The target is a bacterial antitoxin of the XRE family: MTIELSHYDPADFLDSPETMAAYLNATIEDSEGDVGAIANALGAIARAKGMTGIAEEAGLGRQSLYKALSPEGNPTLETVYKVARVLGLRLSVEAA

The starting binder is a nanobody, numbered sequentially rather than by an antibody scheme: EVQLVESGGGLVQPGGSLRLSCAASGSIGSHNLMAWYRQAPGKGRELVAGISSRGRTNYADSVKGRFTISRDNAKNTLYLQMNSLRPEDTAVYYCAFFDLERSTGPIAGYWGQGTLVTVSS

The site is largely helical. It combines a hydrophobic patch (target F13, L14, Y23 and A44) with an acidic edge (target E29, D30 and E32). Initially, the binder's CDR3 and framework cover the patch, CDR2 meets the edge, and CDR1 lies against target A22 and A26. Every structure and outcome here is a computational prediction, not a laboratory result. Residues belong to the binder unless marked as the target's.

## Design 1

Think of S103->Y + T104->D + A108->P as a predicted downgrade to binding. In the parent sequence, these CDR3 positions supply a backbone hydrogen bond from S103 to target N40 and a contact from T104 to target P71. The variant cannot be placed reliably, leaving the cause open.

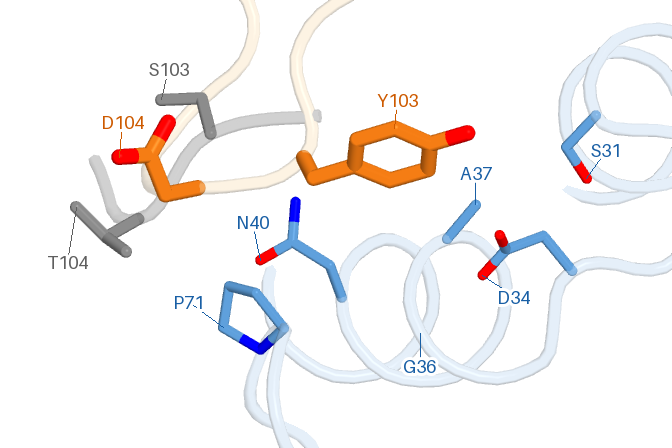
S103->Y + T104->D near target N40 and P71, with old side chains gray, new ones orange and target residues blue. In every panel, a dashed line is a polar contact in that particular model; only those that persist from model to model count as bonds in the text.

## Design 2

With L33->I + R54->I + I107->L, the binder is predicted to bind far worse. No dependable complex emerges. Isoleucine cannot reproduce R54's salt bridge to target E32, and the other replacements reshape side chains that lie against target A22 and A26 (L33) and the patch (I107).

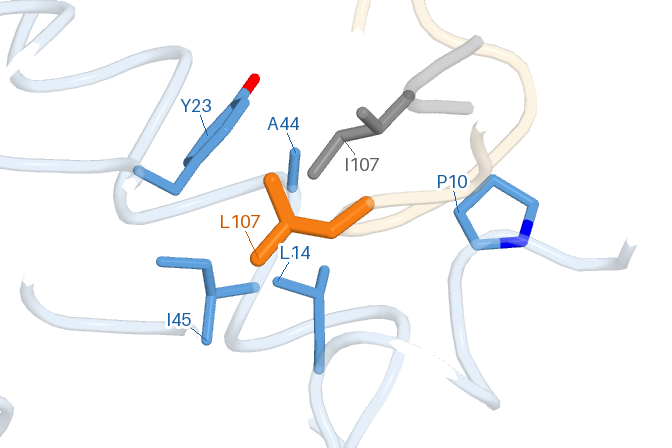
I107->L, overlaid on the earlier pose, near target L14, Y23 and A44.

## Design 3

Introducing L100->R + P106->D + A108->P into CDR3 lowers predicted affinity. Only L100 had a stable contact, with target Y23 and A26. A bulky charge may fit poorly there, or proline may constrain the loop, but the modelled arrangement is too uncertain to tell.

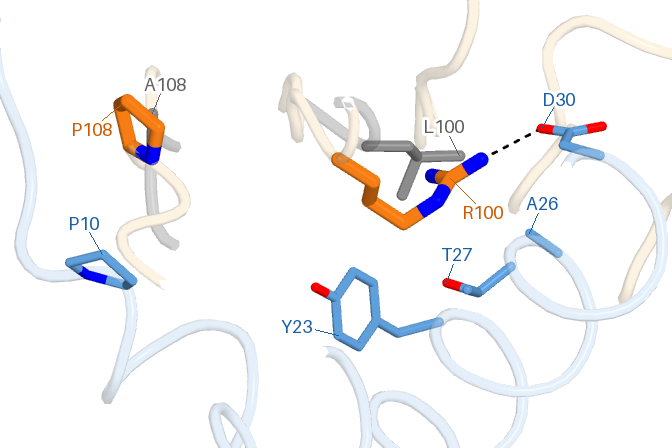
L100->R + A108->P near target P10, Y23 and A26.

## Design 4

Relative to the parent sequence, H31->Y + R56->N is expected to bind far worse. H31 in CDR1 only grazed target D30, whereas R56 in CDR2 rested against target N25 and E29. The new placement is unresolved, but losing a long, positive side chain beside the acidic edge plausibly hurts.

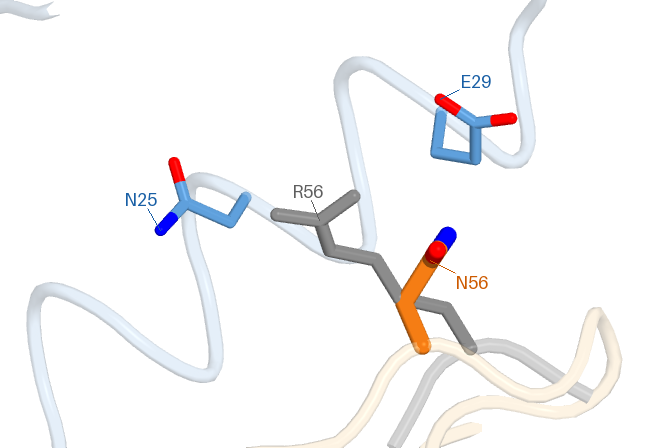
R56->N near target N25 and E29.

## Design 5

Judged against the parent sequence, N32->R + L100->Q + P106->D confers improved predicted binding. Where N32 merely brushed target D30, arginine reaches from CDR1 to form a salt bridge, and also hydrogen-bonds to target Y23 and T27. D106 pairs with target R47, while Q100 makes lighter contact than leucine did.

The binder repositions, with R56 gaining a salt bridge to target E94 and R102 losing one to target D34. The new charge pairs probably outweigh the losses. This becomes the parent sequence.

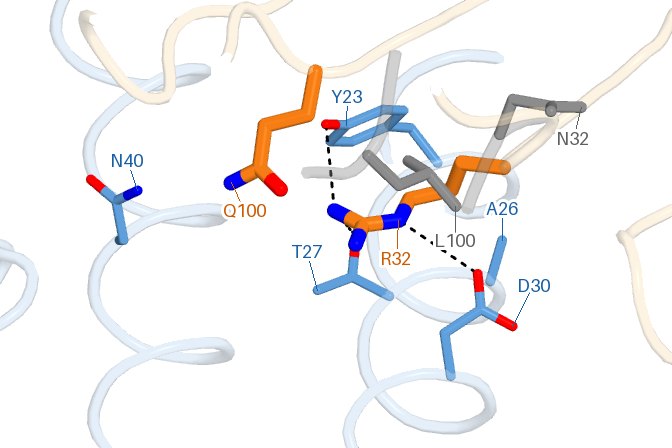
N32->R + L100->Q near target Y23, T27, D30 and N40.

## Design 6

The S52->D + R56->L + F98->W variant performs far worse in prediction, with no trustworthy placement. S52 hydrogen-bonded to target E29, which aspartate would likely repel. Leucine cannot keep R56's salt bridge, and tryptophan may crowd F98's place against target F13, T19 and Y23.

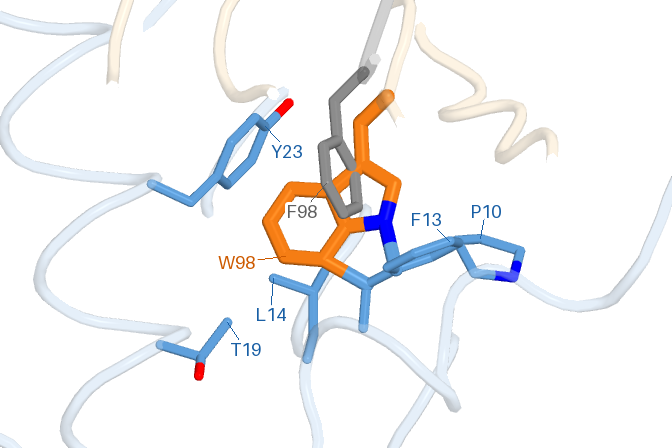
F98->W near target F13, T19 and Y23.

## Design 7

Think of R54->L + G105->K as a large predicted downgrade. G105 only skimmed target N40 and A44, and the variant's geometry is uncertain. As in design 2, a hydrophobic residue at 54 removes the charge partner of target E32, making it a reasonable suspect.

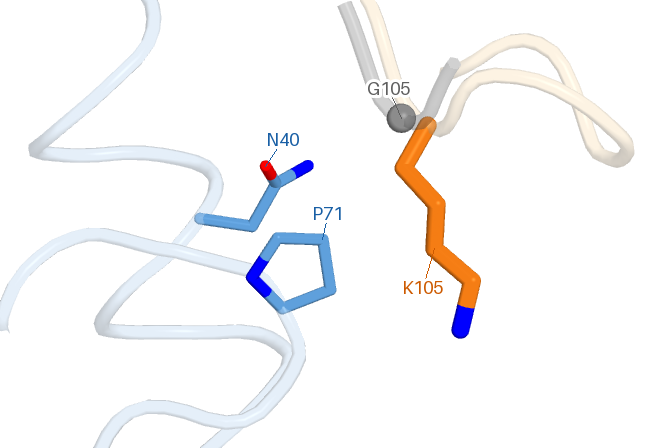
G105->K near target N40 and P71.

## Design 8

With M34->S + D99->R, the binder is predicted to bind better. The contacts do not explain why: position 34 stays off the target, and 99 just grazes target Y23 before and after. A more positive charge may suit this acidic target. Both replacements carry forward.

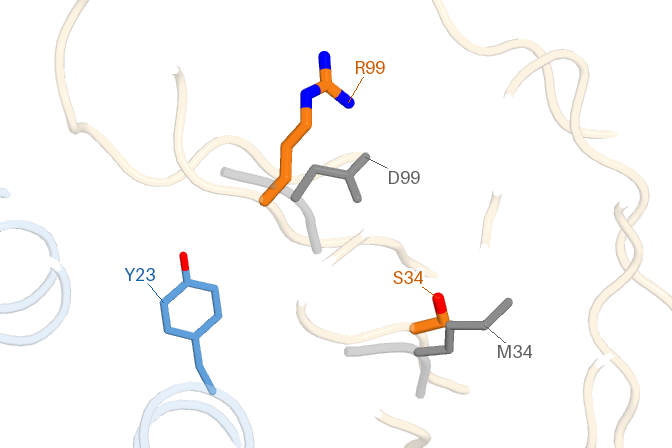
D99->R + M34->S, shown with target Y23.

## Design 9

Introducing G105->F + G109->D into CDR3 sharply lowers predicted affinity. F105 meets target N40 and P71 but loses glycine's backbone hydrogen bond to target R47. D109 settles against target P10, while L4, Y110 and Q113 lose their hold on the target's N-terminal stretch. The new contacts apparently fail to compensate.

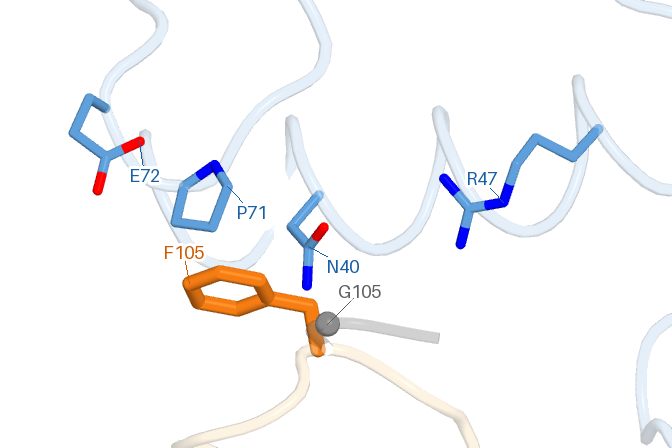
G105->F near target N40, R47 and P71.

## Design 10

Relative to the parent sequence, S53->R + A108->V is expected to bind better. In CDR2, serine's hydrogen bond to target D30 becomes a salt bridge, while V108 adds a faint touch on target F13. The charge pairing is the likelier contributor, although R32 loses its hydrogen bond to target Y23. Both replacements are kept.

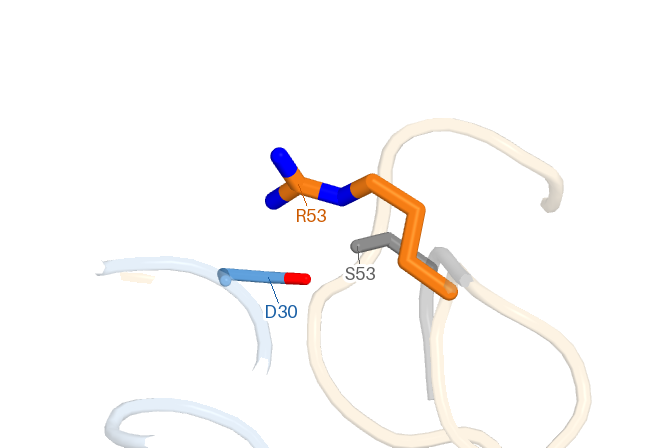
S53->R beside target D30.

## Design 11

Judged against the parent sequence, G29->S + H31->I + R54->K confers improved predicted binding. Neither CDR1 position engages the target, before or after. K54 keeps the salt bridge to target E32, gives up one to target D30, and hydrogen-bonds to the backbone of target E29. Framework R45 also gains contact with target Y8. No replacement can be credited alone, and all three enter the parent sequence.

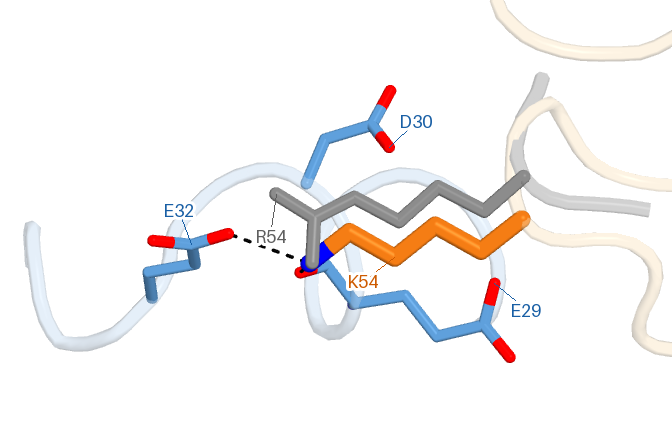
R54->K near target E29, D30 and E32.

## Design 12

The R32->S + G109->P variant performs worse in prediction. Serine reaches target Y23 but loses arginine's contacts with target A26, T27 and D30. CDR2 rearranges its hydrogen bonds, and R53 also loses its salt bridge to target D30. P109 makes only glancing contact, as glycine did, so the missing charge pairs are the likelier cause.

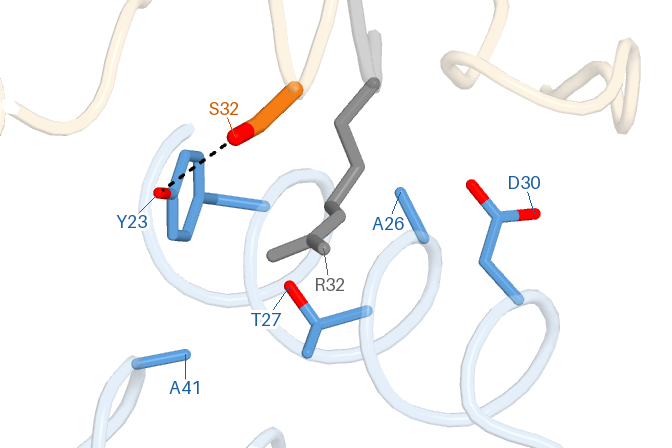
R32->S near target Y23, A26, T27 and D30.

## Design 13

Think of K54->R + R99->N + G105->R as roughly neutral for predicted binding. Although the binder moves, R54 preserves lysine's bonds, and N99 stays peripheral. R105 keeps the backbone bond to target R47 and touches target P71, but brings two positive charges close together. These effects may cancel, and the parent sequence stays.

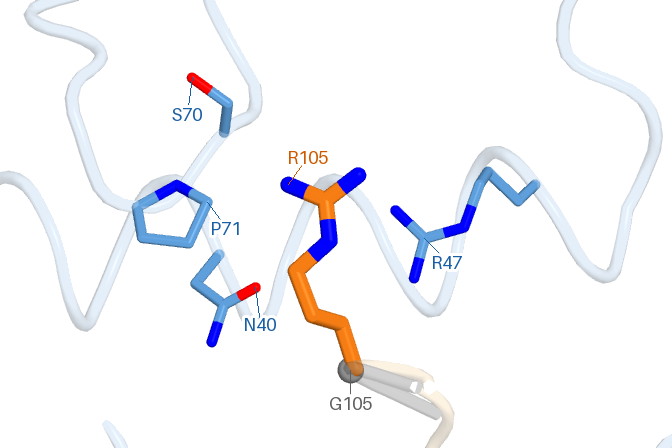
G105->R near target R47 and P71.

## Design 14

With R32->H + I107->M + G109->F, the binder is predicted to bind far worse. H32 offers target D30 a hydrogen bond in place of a salt bridge. M107 retains target L14 and Y23 but loses target F13, A44 and I45. F109 newly covers target Y8, P10 and F13, yet the binder shifts and Q100 loses hydrogen bonds. Extra peripheral contact seems a poor trade for the central fit.

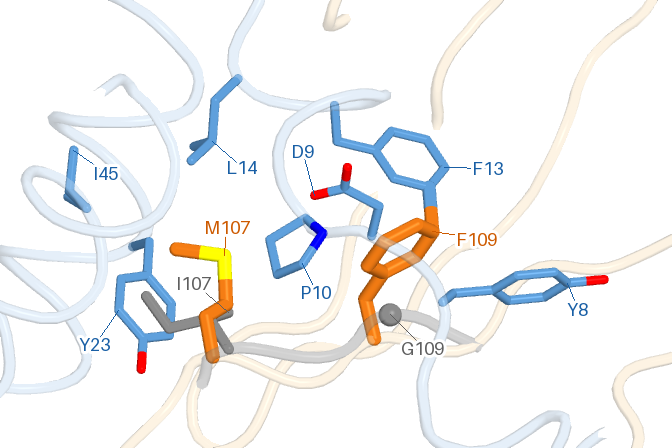
I107->M + G109->F near target Y8, P10, F13, L14 and Y23.

## Design 15

Introducing R99->E + Q100->I lowers predicted affinity. In the parent sequence, Q100 now hydrogen-bonds to target N40 and, through its own backbone, to target Y23. Isoleucine simply leans on that tyrosine, and I107 loses target I45. E99 remains peripheral but restores a negative charge, so both replacements may contribute.

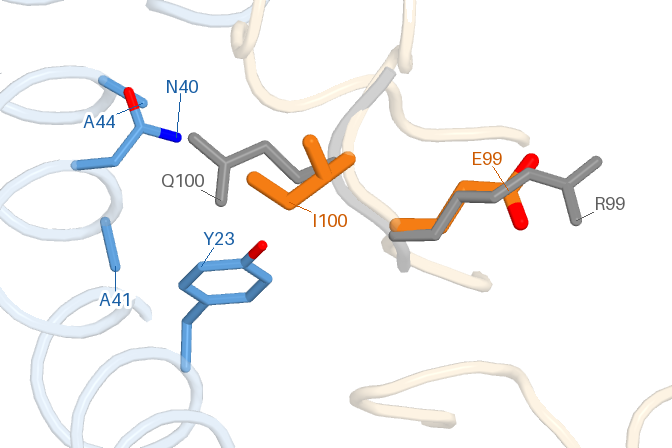
Q100->I + R99->E near target Y23 and N40.

## Design 16

Relative to the parent sequence, N58->L + F98->Y + I107->D is expected to bind far worse. L58 in CDR2 makes firmer contact with target A22, and Y98 exchanges target Y23 for Y8. D107 swaps broad hydrophobic contact for a hydrogen bond to target Y23, probably a costly place to put a charge. The binder shifts, and R32 loses much of its grip.

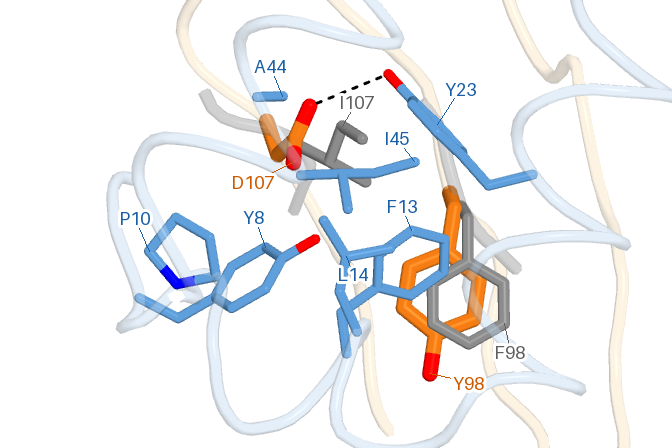
I107->D + F98->Y near target Y8, F13, L14 and Y23.

## What this target wants

Design 11 is the best overall, with a confidently modelled interface and far better predicted binding than the start: EVQLVESGGGLVQPGGSLRLSCAASGSISSIRLSAWYRQAPGKGRELVAGISRKGRTNYADSVKGRFTISRDNAKNTLYLQMNSLRPEDTAVYYCAFFRQERSTGDIVGYWGQGTLVTVSS

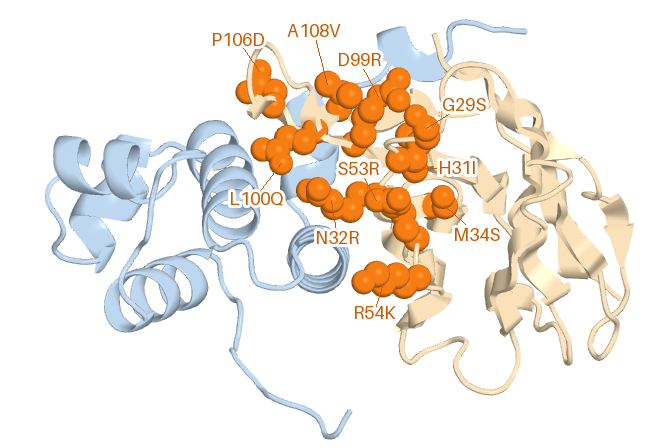
The final complex, with the target pale blue, the binder pale orange and side chains that differ from the start as orange spheres.

The predictions favor a closely fitting hydrophobic center. I107 spans target F13, L14, Y23, A44 and I45, supported by F98, L33 and W111. Every design that replaces I107 or F98 fares far worse, even with similar side chains, though always alongside other replacements.

At the acidic edge, they favor long, positive side chains: R32 and R53 for target D30, lysine or arginine at 54 for target E32, and R56 for target E29 and E94. Elsewhere they favor polar partners: S52 for target E29, Q100 for target N40, Y37 for target T19, R45 for target Y8, and D106 and the backbone of 105 for target R47.

The models argue against removing those positive charges, putting an acid at 52, 99 or 107, or adding aromatic bulk at 105 or 109 at the expense of existing contacts. Since every design combines replacements, these preferences remain inferences.